Biochemist: The target is a FimD/PapC C-terminal domain-containing protein from Vitreoscilla massiliensis, possibly just one domain of it, and the binder is a nanobody.

Target sequence: MAPYSGAAVKVKFETKRGYPVLISLAPEVSLPLGAEVLDENNEVVGMVGQGNQLYVRVSKVQGVLRIANAACKIVYDISDVSEQDQLIRLRGVCRNEEA

Starting nanobody, numbered sequentially: QVQLVESGGGLVQAGGSLRLSCAASGATDRIKIMTWFRQAPGKEREFVAAVFLGLGETTYLPSVKGRFTISRDNAKNTVYLQMSSLKPEDTAVYYCGGRRRGVDQDPESVDYWGQGTQVTVSS

Predicted structure:
């Protein structure tokens, strides 16, 4: 089974990668360049880039993100998007995280 | 196509409470985030609170957190802002905004605006 499950497993393993999202945060927020962006499961979904930009790939059309080593929590909703591969561009401000 | 109507503003003494309402009508199924903003005389419009209608997650301006509560009644397509422990600094025109997508506190992505309702807090 294992030798032939490669093709079938490849098909099952090609689950949706999620939605590519670029989140541009207001410049008043000081974010650590290269910091990891985490989802609710503490999985890394992206990172902080230059210009207060977060490039992430989220698996849910709505959820909560956190930036590692920063007091920054981001709630998002992109559920109006169709199942396209187009980059979704959002703007926002970093919300101060409460434990 | 979408209409937002604020109500519930008025004059209240410091320490008092008010509940604002934002009633949505029309093609409201595309609204995912309902947001309250306020604008005091001579100042820029300021984010106050938002509710993400799918998640139910709420966010608040830090200076109102613990005093204001945003909530919704889906049966009436209405969002409320319960304001308590009001201060003179809360005096402003309060605007309801509807958004089709976004992250919290995004002031540039409001798709639909209401007309505003005046809140005046006397000392």
């Amino acid at each position: 089974m294992a030798p032939y499950s490669g093709a079938a497993v490849k098909v099952k393993f090609e689950t949706k990668r999620g939605y590519p999202v670029l989140i541009s945060l207001a410049p008043e927020v000081s974010l650590p360049l290269g910091a990891e962006v985490l989802d609710e499961n503490n999985e890394v979904v992206g990172m902080v880039g230059q210009g207060n930009q977060l490039y992430v790939r989220v698996s849910k059309v709505q959820g909560v993100l956190r930036i590692a080593n920063a007091a920054c929590k981001i709630v998002y909703d992109i559920s109006d998007v169709s199942e396209q591969d187009q980059l979704i561009r959002l703007r926002g401000v970093c919300r101060n995280e409460e434990a | 196509q979408v209409q937002l109507v604020e109500s519930g503003g008025g004059l209240v003494q410091a320490g008092g409470s008010l509940r604002l309402s934002c009633a949505a009508s029309g093609a409201t199924d595309r609204i995912k985030i309902m947001t309250w903003f306020r604008q005091a005389p001579g100042k820029e419009r300021e984010f106050v609170a938002a509710v993400f209608l799918g998640l139910g997650e709420t966010t608040y301006l830090p200076s109102v957190k613990g005093r204001f509560t945003i909530s919704r009644d889906n049966a009436k397509n209405t969002v409320y802002l319960q304001m308590s422990s009001l201060k003179p600094e809360d005096t402003a025109v309060y605007y309801c905004g509807g958004r089709r997508r976004g992250v919290d506190q995004d002031p540039e992505s409001v798709d639909y605006w209401g007309q505003g309702t005046q809140v005046t807090v006397s000392s």

Where is the site?

Structural biologist: It spans several strands and neighboring loops, mixing the target's hydrophobic I74, V75 and L90 with charged K73, D77, D80 and R91. The nanobody engages it mostly through CDR2 and CDR3. All structures and binding outcomes here come from computation, not experiment.

Biochemist: The starting design is our baseline. What does G102N do in CDR3?

Structural biologist: Computed binding goes down sharply. G102 makes a backbone-to-backbone hydrogen bond with target D77, whereas the mutant has no reliable pose. Such a close approach may leave no room for a side chain.

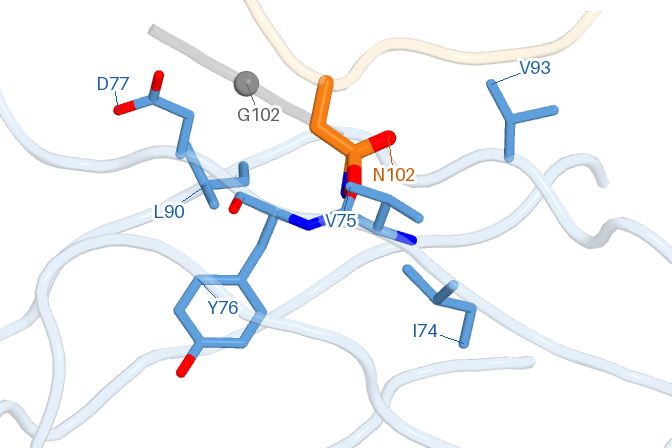
G102N near target Y76, D77 and L90, with the old residue gray, the new orange and the target blue. In every panel, a dashed line is a polar contact in that particular model; the text counts only contacts that most of the models share.

Biochemist: What about L55S in CDR2, with R100Y and D106Q in CDR3?

Structural biologist: That trial is computed to be strongly unfavorable. L55 rests against target Q62 and G63, R100 grazes target D80, and D106 meets target R91. The mutant's placement is uncertain, though serine would offer less packing surface than leucine.

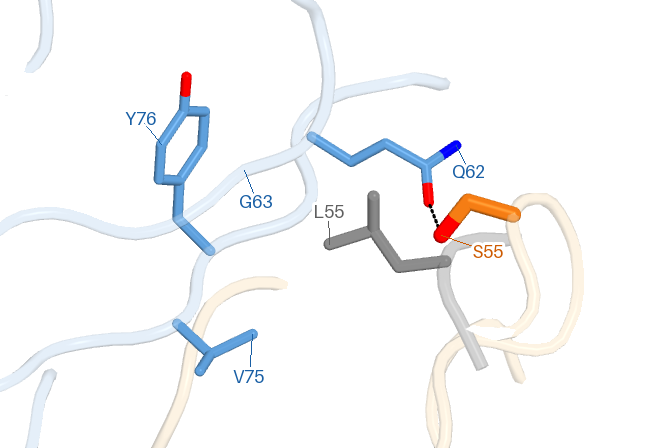
L55S beside target Q62 and G63.

Biochemist: And G54E with L55G, both in CDR2?

Structural biologist: Computed binding goes far down, with no dependable pose. G54 originally skims target Q62, next to L55. Glutamate might crowd that spot, while glycine at 55 removes the packing side chain.

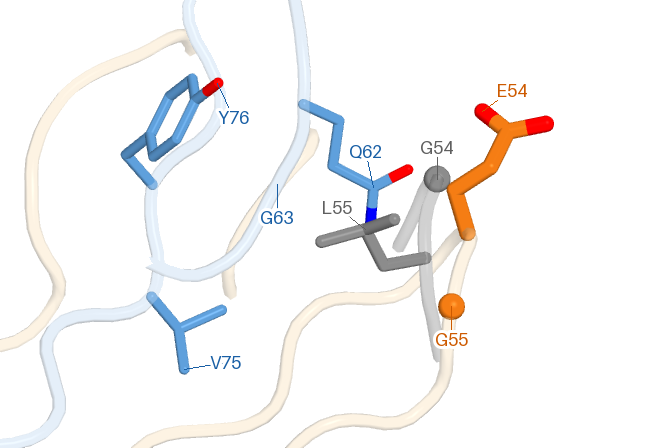
G54E and L55G near target Q62 and G63.

Biochemist: How do R101K and G102L fare in CDR3?

Structural biologist: They are computed to be very unfavorable. R101 forms a salt bridge with target D80 and touches target L90; the new contacts are uncertain. Lysine keeps the charge, so I suspect the lost glycine more.

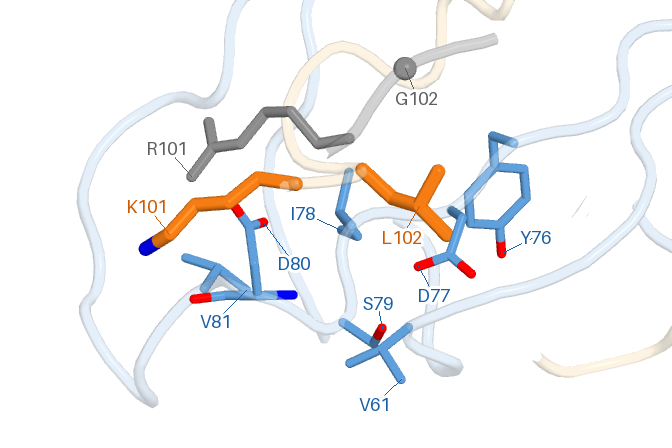
R101K and G102L laid onto the baseline pose, near target D77 and D80.

Biochemist: What happens with L55F, V103N and D104S?

Structural biologist: Computed binding goes down, and no clear pose emerges. In CDR3, V103 nestles among target I23, I74, Y76, L90 and G92, while D104 makes only glancing contacts. Polar asparagine probably suits that hydrophobic patch poorly, but the other mutations could contribute.

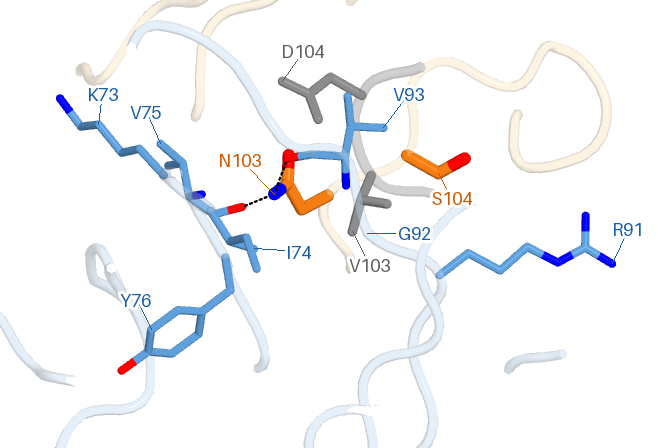
V103N and D104S near target I74, Y76 and V93.

Biochemist: And E57Y alone, in CDR2?

Structural biologist: Computed binding is essentially unchanged, so the baseline stays. Tyrosine gives up the salt bridge to target K73, keeps contact with target V75 and adds target V64. The extra packing may offset the lost charge pair.

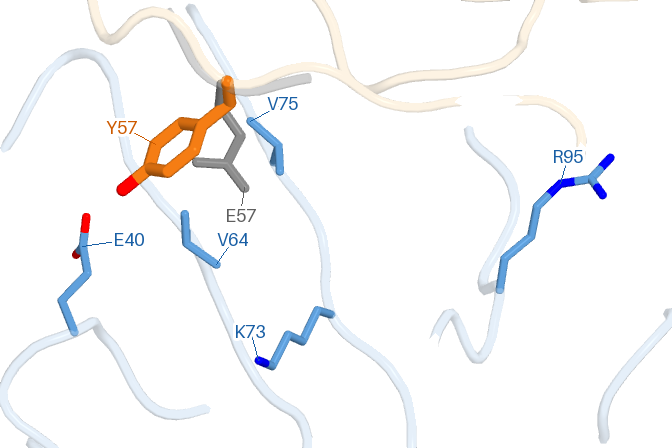
E57Y among target V64, K73 and V75.

Biochemist: What of R101G with Q105V, in CDR3?

Structural biologist: The pair is computed to be unfavorable. Glycine cannot reproduce arginine's salt bridge to target D80, and valine replaces a glutamine lying against target V93. The mutant cannot be placed reliably, and either change could matter.

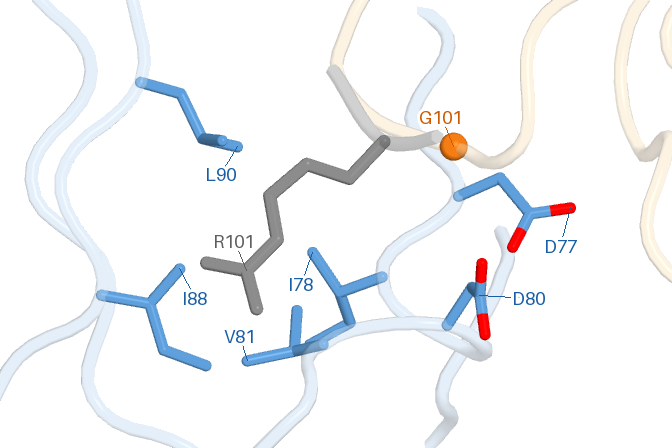
R101G near target D80 and L90.

Biochemist: Suppose we combine F52W, L55N and D104N?

Structural biologist: Computed binding goes down, leaving the pose unresolved. F52 in CDR2 lies across target V75, Y76 and D77. Tryptophan may be too bulky there, or asparagine may pack less well than L55.

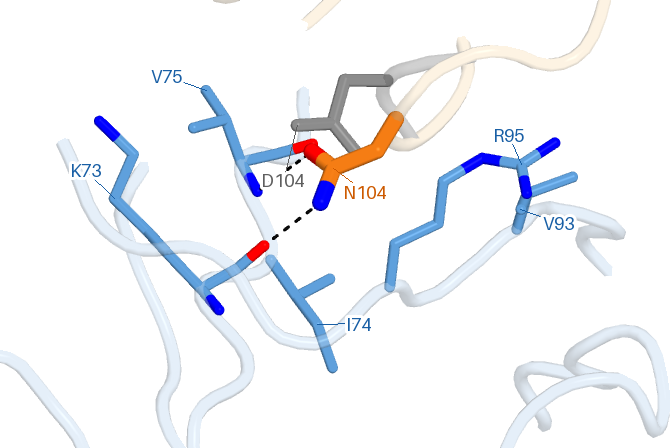
D104N near target V75, V93 and R95.

Biochemist: How about L55K, R101G and D106E?

Structural biologist: Together they are computed to be highly unfavorable. They alter the residues facing target Q62, D80 and R91, respectively. With three contact points changed and no trustworthy pose, the cause remains open.

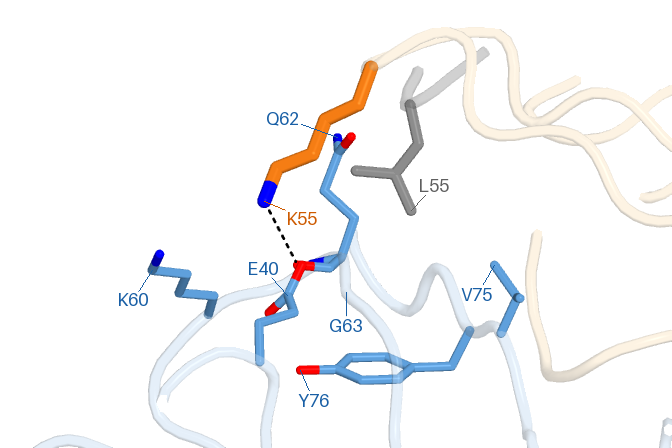
L55K near target K60, Q62 and G63.

Biochemist: What does F52Y do by itself?

Structural biologist: Computed binding goes down. The ring lying over target V75 to D77 gains just a hydroxyl, yet the pose becomes uncertain. The contacts don't explain why.

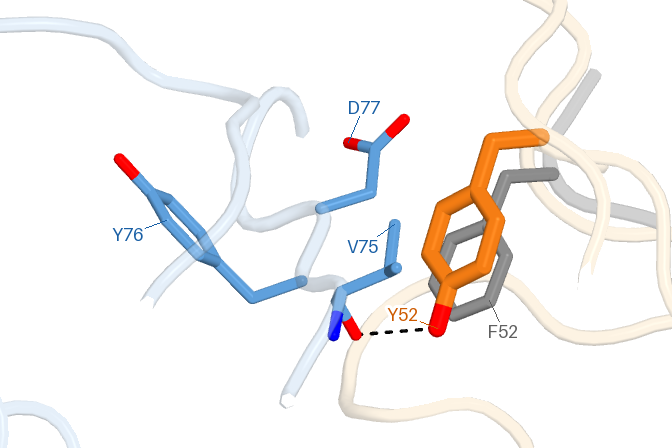
F52Y beside target V75, Y76 and D77.

Biochemist: And R101S with Q105D?

Structural biologist: Computed binding holds about level, and the start remains our baseline. Their contacts with target D80, L90 and V93 give way to faint ones with D77, V81 and R95. Meanwhile, the nanobody's R30 picks up a salt bridge to target D80, which may compensate.

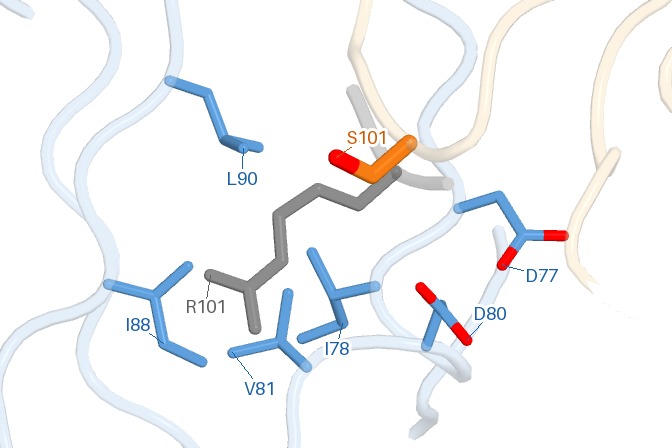
R101S near target D77, D80 and V81.

Biochemist: What about T59N in CDR2, with G102R?

Structural biologist: Computed binding goes down steeply, without a credible pose. T59 only brushes target V75, so disrupting G102's backbone bond to target D77 seems likelier to blame. That would fit the asparagine and leucine trials at 102.

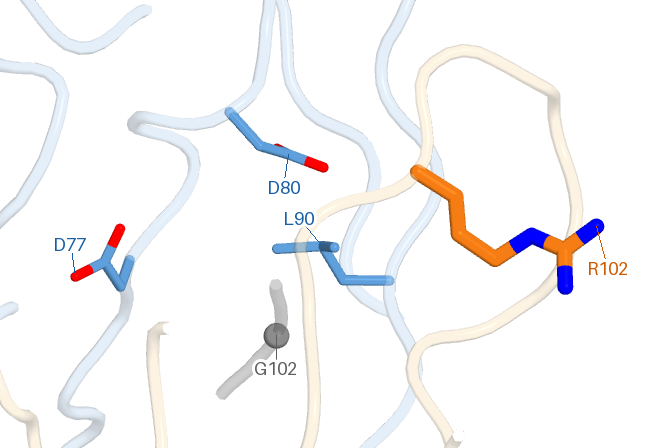
G102R laid onto the baseline pose, near target D77, D80 and L90.

Biochemist: How does V103P fare?

Structural biologist: It is computed to be favorable and becomes the baseline. Proline keeps valine's packing against target I23, I74 and L90, though not Y76 or G92 in this model. Added contact doesn't explain the gain; perhaps the ring stiffens CDR3 in a suitable shape.

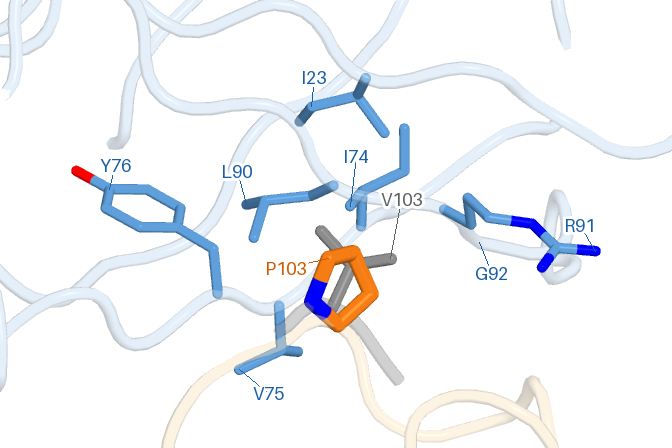
V103P among target I23, I74 and L90.

Biochemist: And D106Y with S109D, in CDR3?

Structural biologist: Computed binding goes up sharply, and both join the baseline. In the V103P design, D106 forms a salt bridge with target R91, which S109 hardly reaches. Now Y106 lies against that arginine while D109 supplies the bridge. Arginine's flat, charged group can welcome both an aromatic ring and a carboxylate, which may explain the gain.

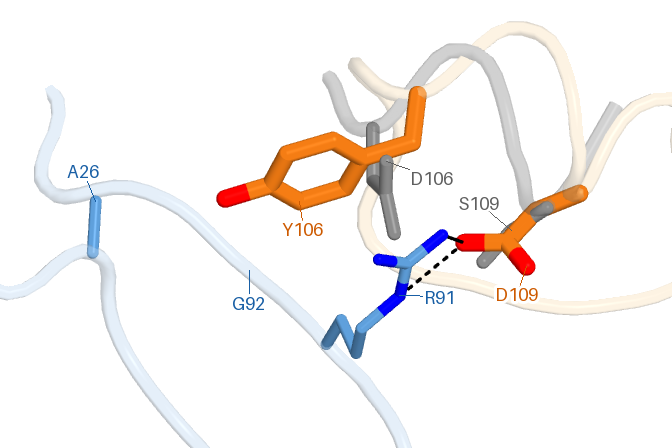
D106Y and S109D near target A26, R91 and G92.

Biochemist: What does P103Y do?

Structural biologist: It is computed to be strongly unfavorable. Proline fits against target I74, L90 and G92 in this baseline, while the tyrosine mutant finds no settled pose. The patch seems to prefer a compact nonpolar residue.

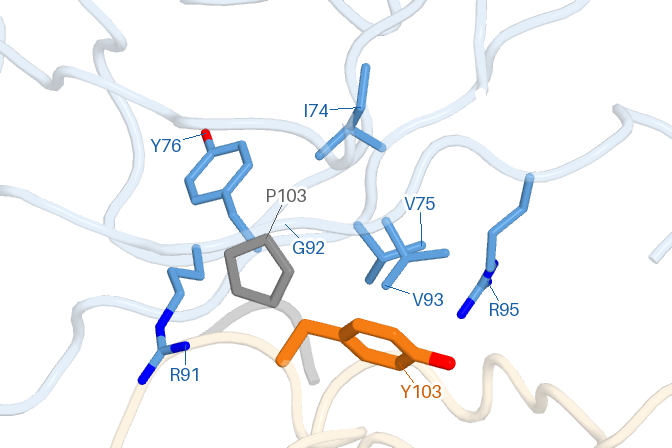
P103Y near target I74, Y76 and G92.

Biochemist: What about D29S in CDR1, together with F52Y?

Structural biologist: Computed binding hardly moves, so neither is kept. Position 29 has no lasting target contact either way. Y52 retains the ring's packing and adds a hydrogen bond to target V75's backbone. The difference from F52Y alone could reflect the altered CDR3 or D29S.

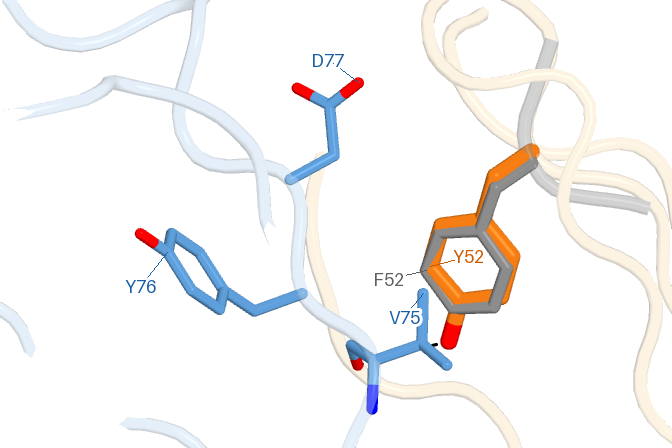
F52Y with target V75, Y76 and D77.

Biochemist: And the reversion Y106D?

Structural biologist: Computed binding goes down markedly, even though aspartate replaces tyrosine's packing with a salt bridge to target R91. This isolates position 106: with D109 present, the ring apparently offers more than another negative charge.

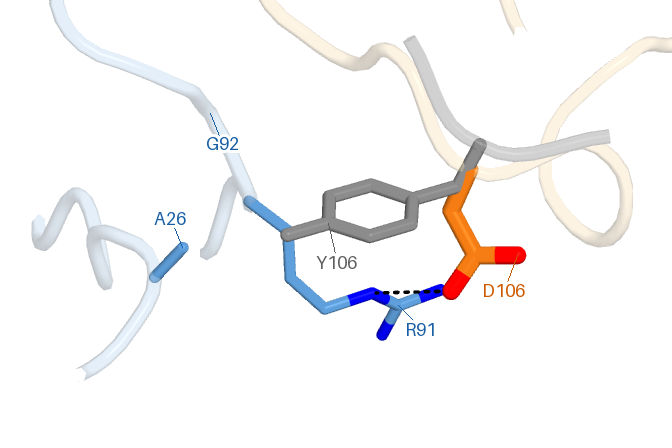
Y106D beside target R91 and G92.

Biochemist: How do L55H, E57D and D109N fare?

Structural biologist: That combination is computed to be very unfavorable, and its pose is unclear. It replaces the leucine against target Q62, shortens the acid reaching target K73 and neutralizes a partner of target R91. Any of these could contribute.

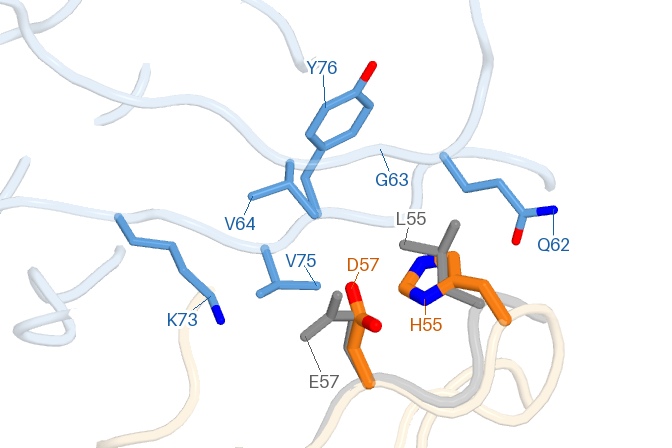
L55H and E57D laid onto the baseline pose, near target Q62, G63 and K73.

Biochemist: And D29S, L55I and R99K, one in each CDR?

Structural biologist: Computed binding goes up, and all three enter the baseline. Isoleucine meets target Q62 and G63 as leucine does, while positions 29 and 99 make no persistent target contact before or after. The contacts don't explain the gain, and no single mutation can take credit.

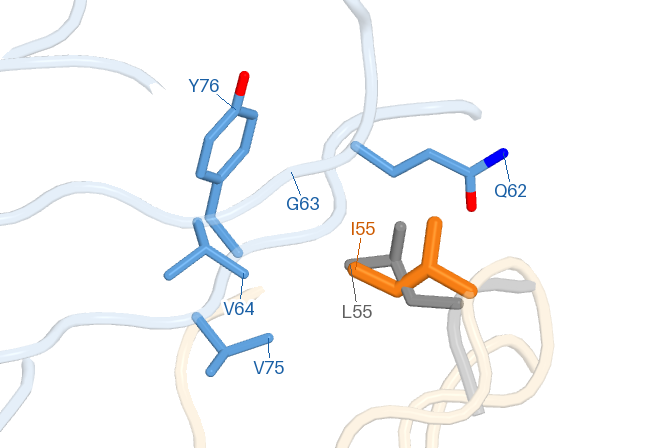
L55I beside target Q62, G63 and V64.

Biochemist: Which design comes out best overall?

Structural biologist: The one carrying D29S, L55I, R99K, V103P, D106Y and S109D. Its computed binding is far above the start's, and its interface is predicted with confidence.

Final sequence: QVQLVESGGGLVQAGGSLRLSCAASGATSRIKIMTWFRQAPGKEREFVAAVFLGIGETTYLPSVKGRFTISRDNAKNTVYLQMSSLKPEDTAVYYCGGKRRGPDQYPEDVDYWGQGTQVTVSS

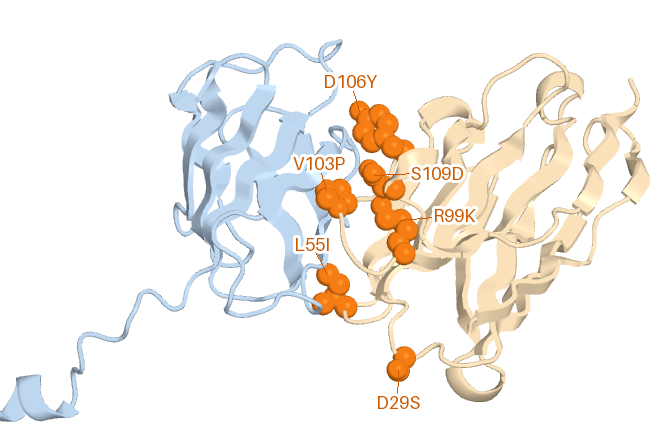
The final complex, with the target pale blue, the nanobody pale orange and side chains differing from the start as orange spheres.

Biochemist: So what does this target want from a binder?

Structural biologist: In CDR3, the predictions favor glycine at 102, bonding to target D77's backbone, and compact, nonpolar proline at 103 against target I74 and L90. They favor tyrosine at 106 on target R91, with acids at 108 and 109 pairing with that arginine. Target D80 appears to want a positive partner, here the nanobody's R101.

In CDR2, they favor phenylalanine at 52 over target V75 and Y76, and a branched hydrophobic residue at 55 against target Q62 and G63. Position 57 accepts glutamate or tyrosine.

They argue against any side chain at 102, a bulky ring at 103 and aspartate in place of Y106. Small or polar residues at 55 and asparagine at 103 also look risky, though that evidence comes only from combined mutations.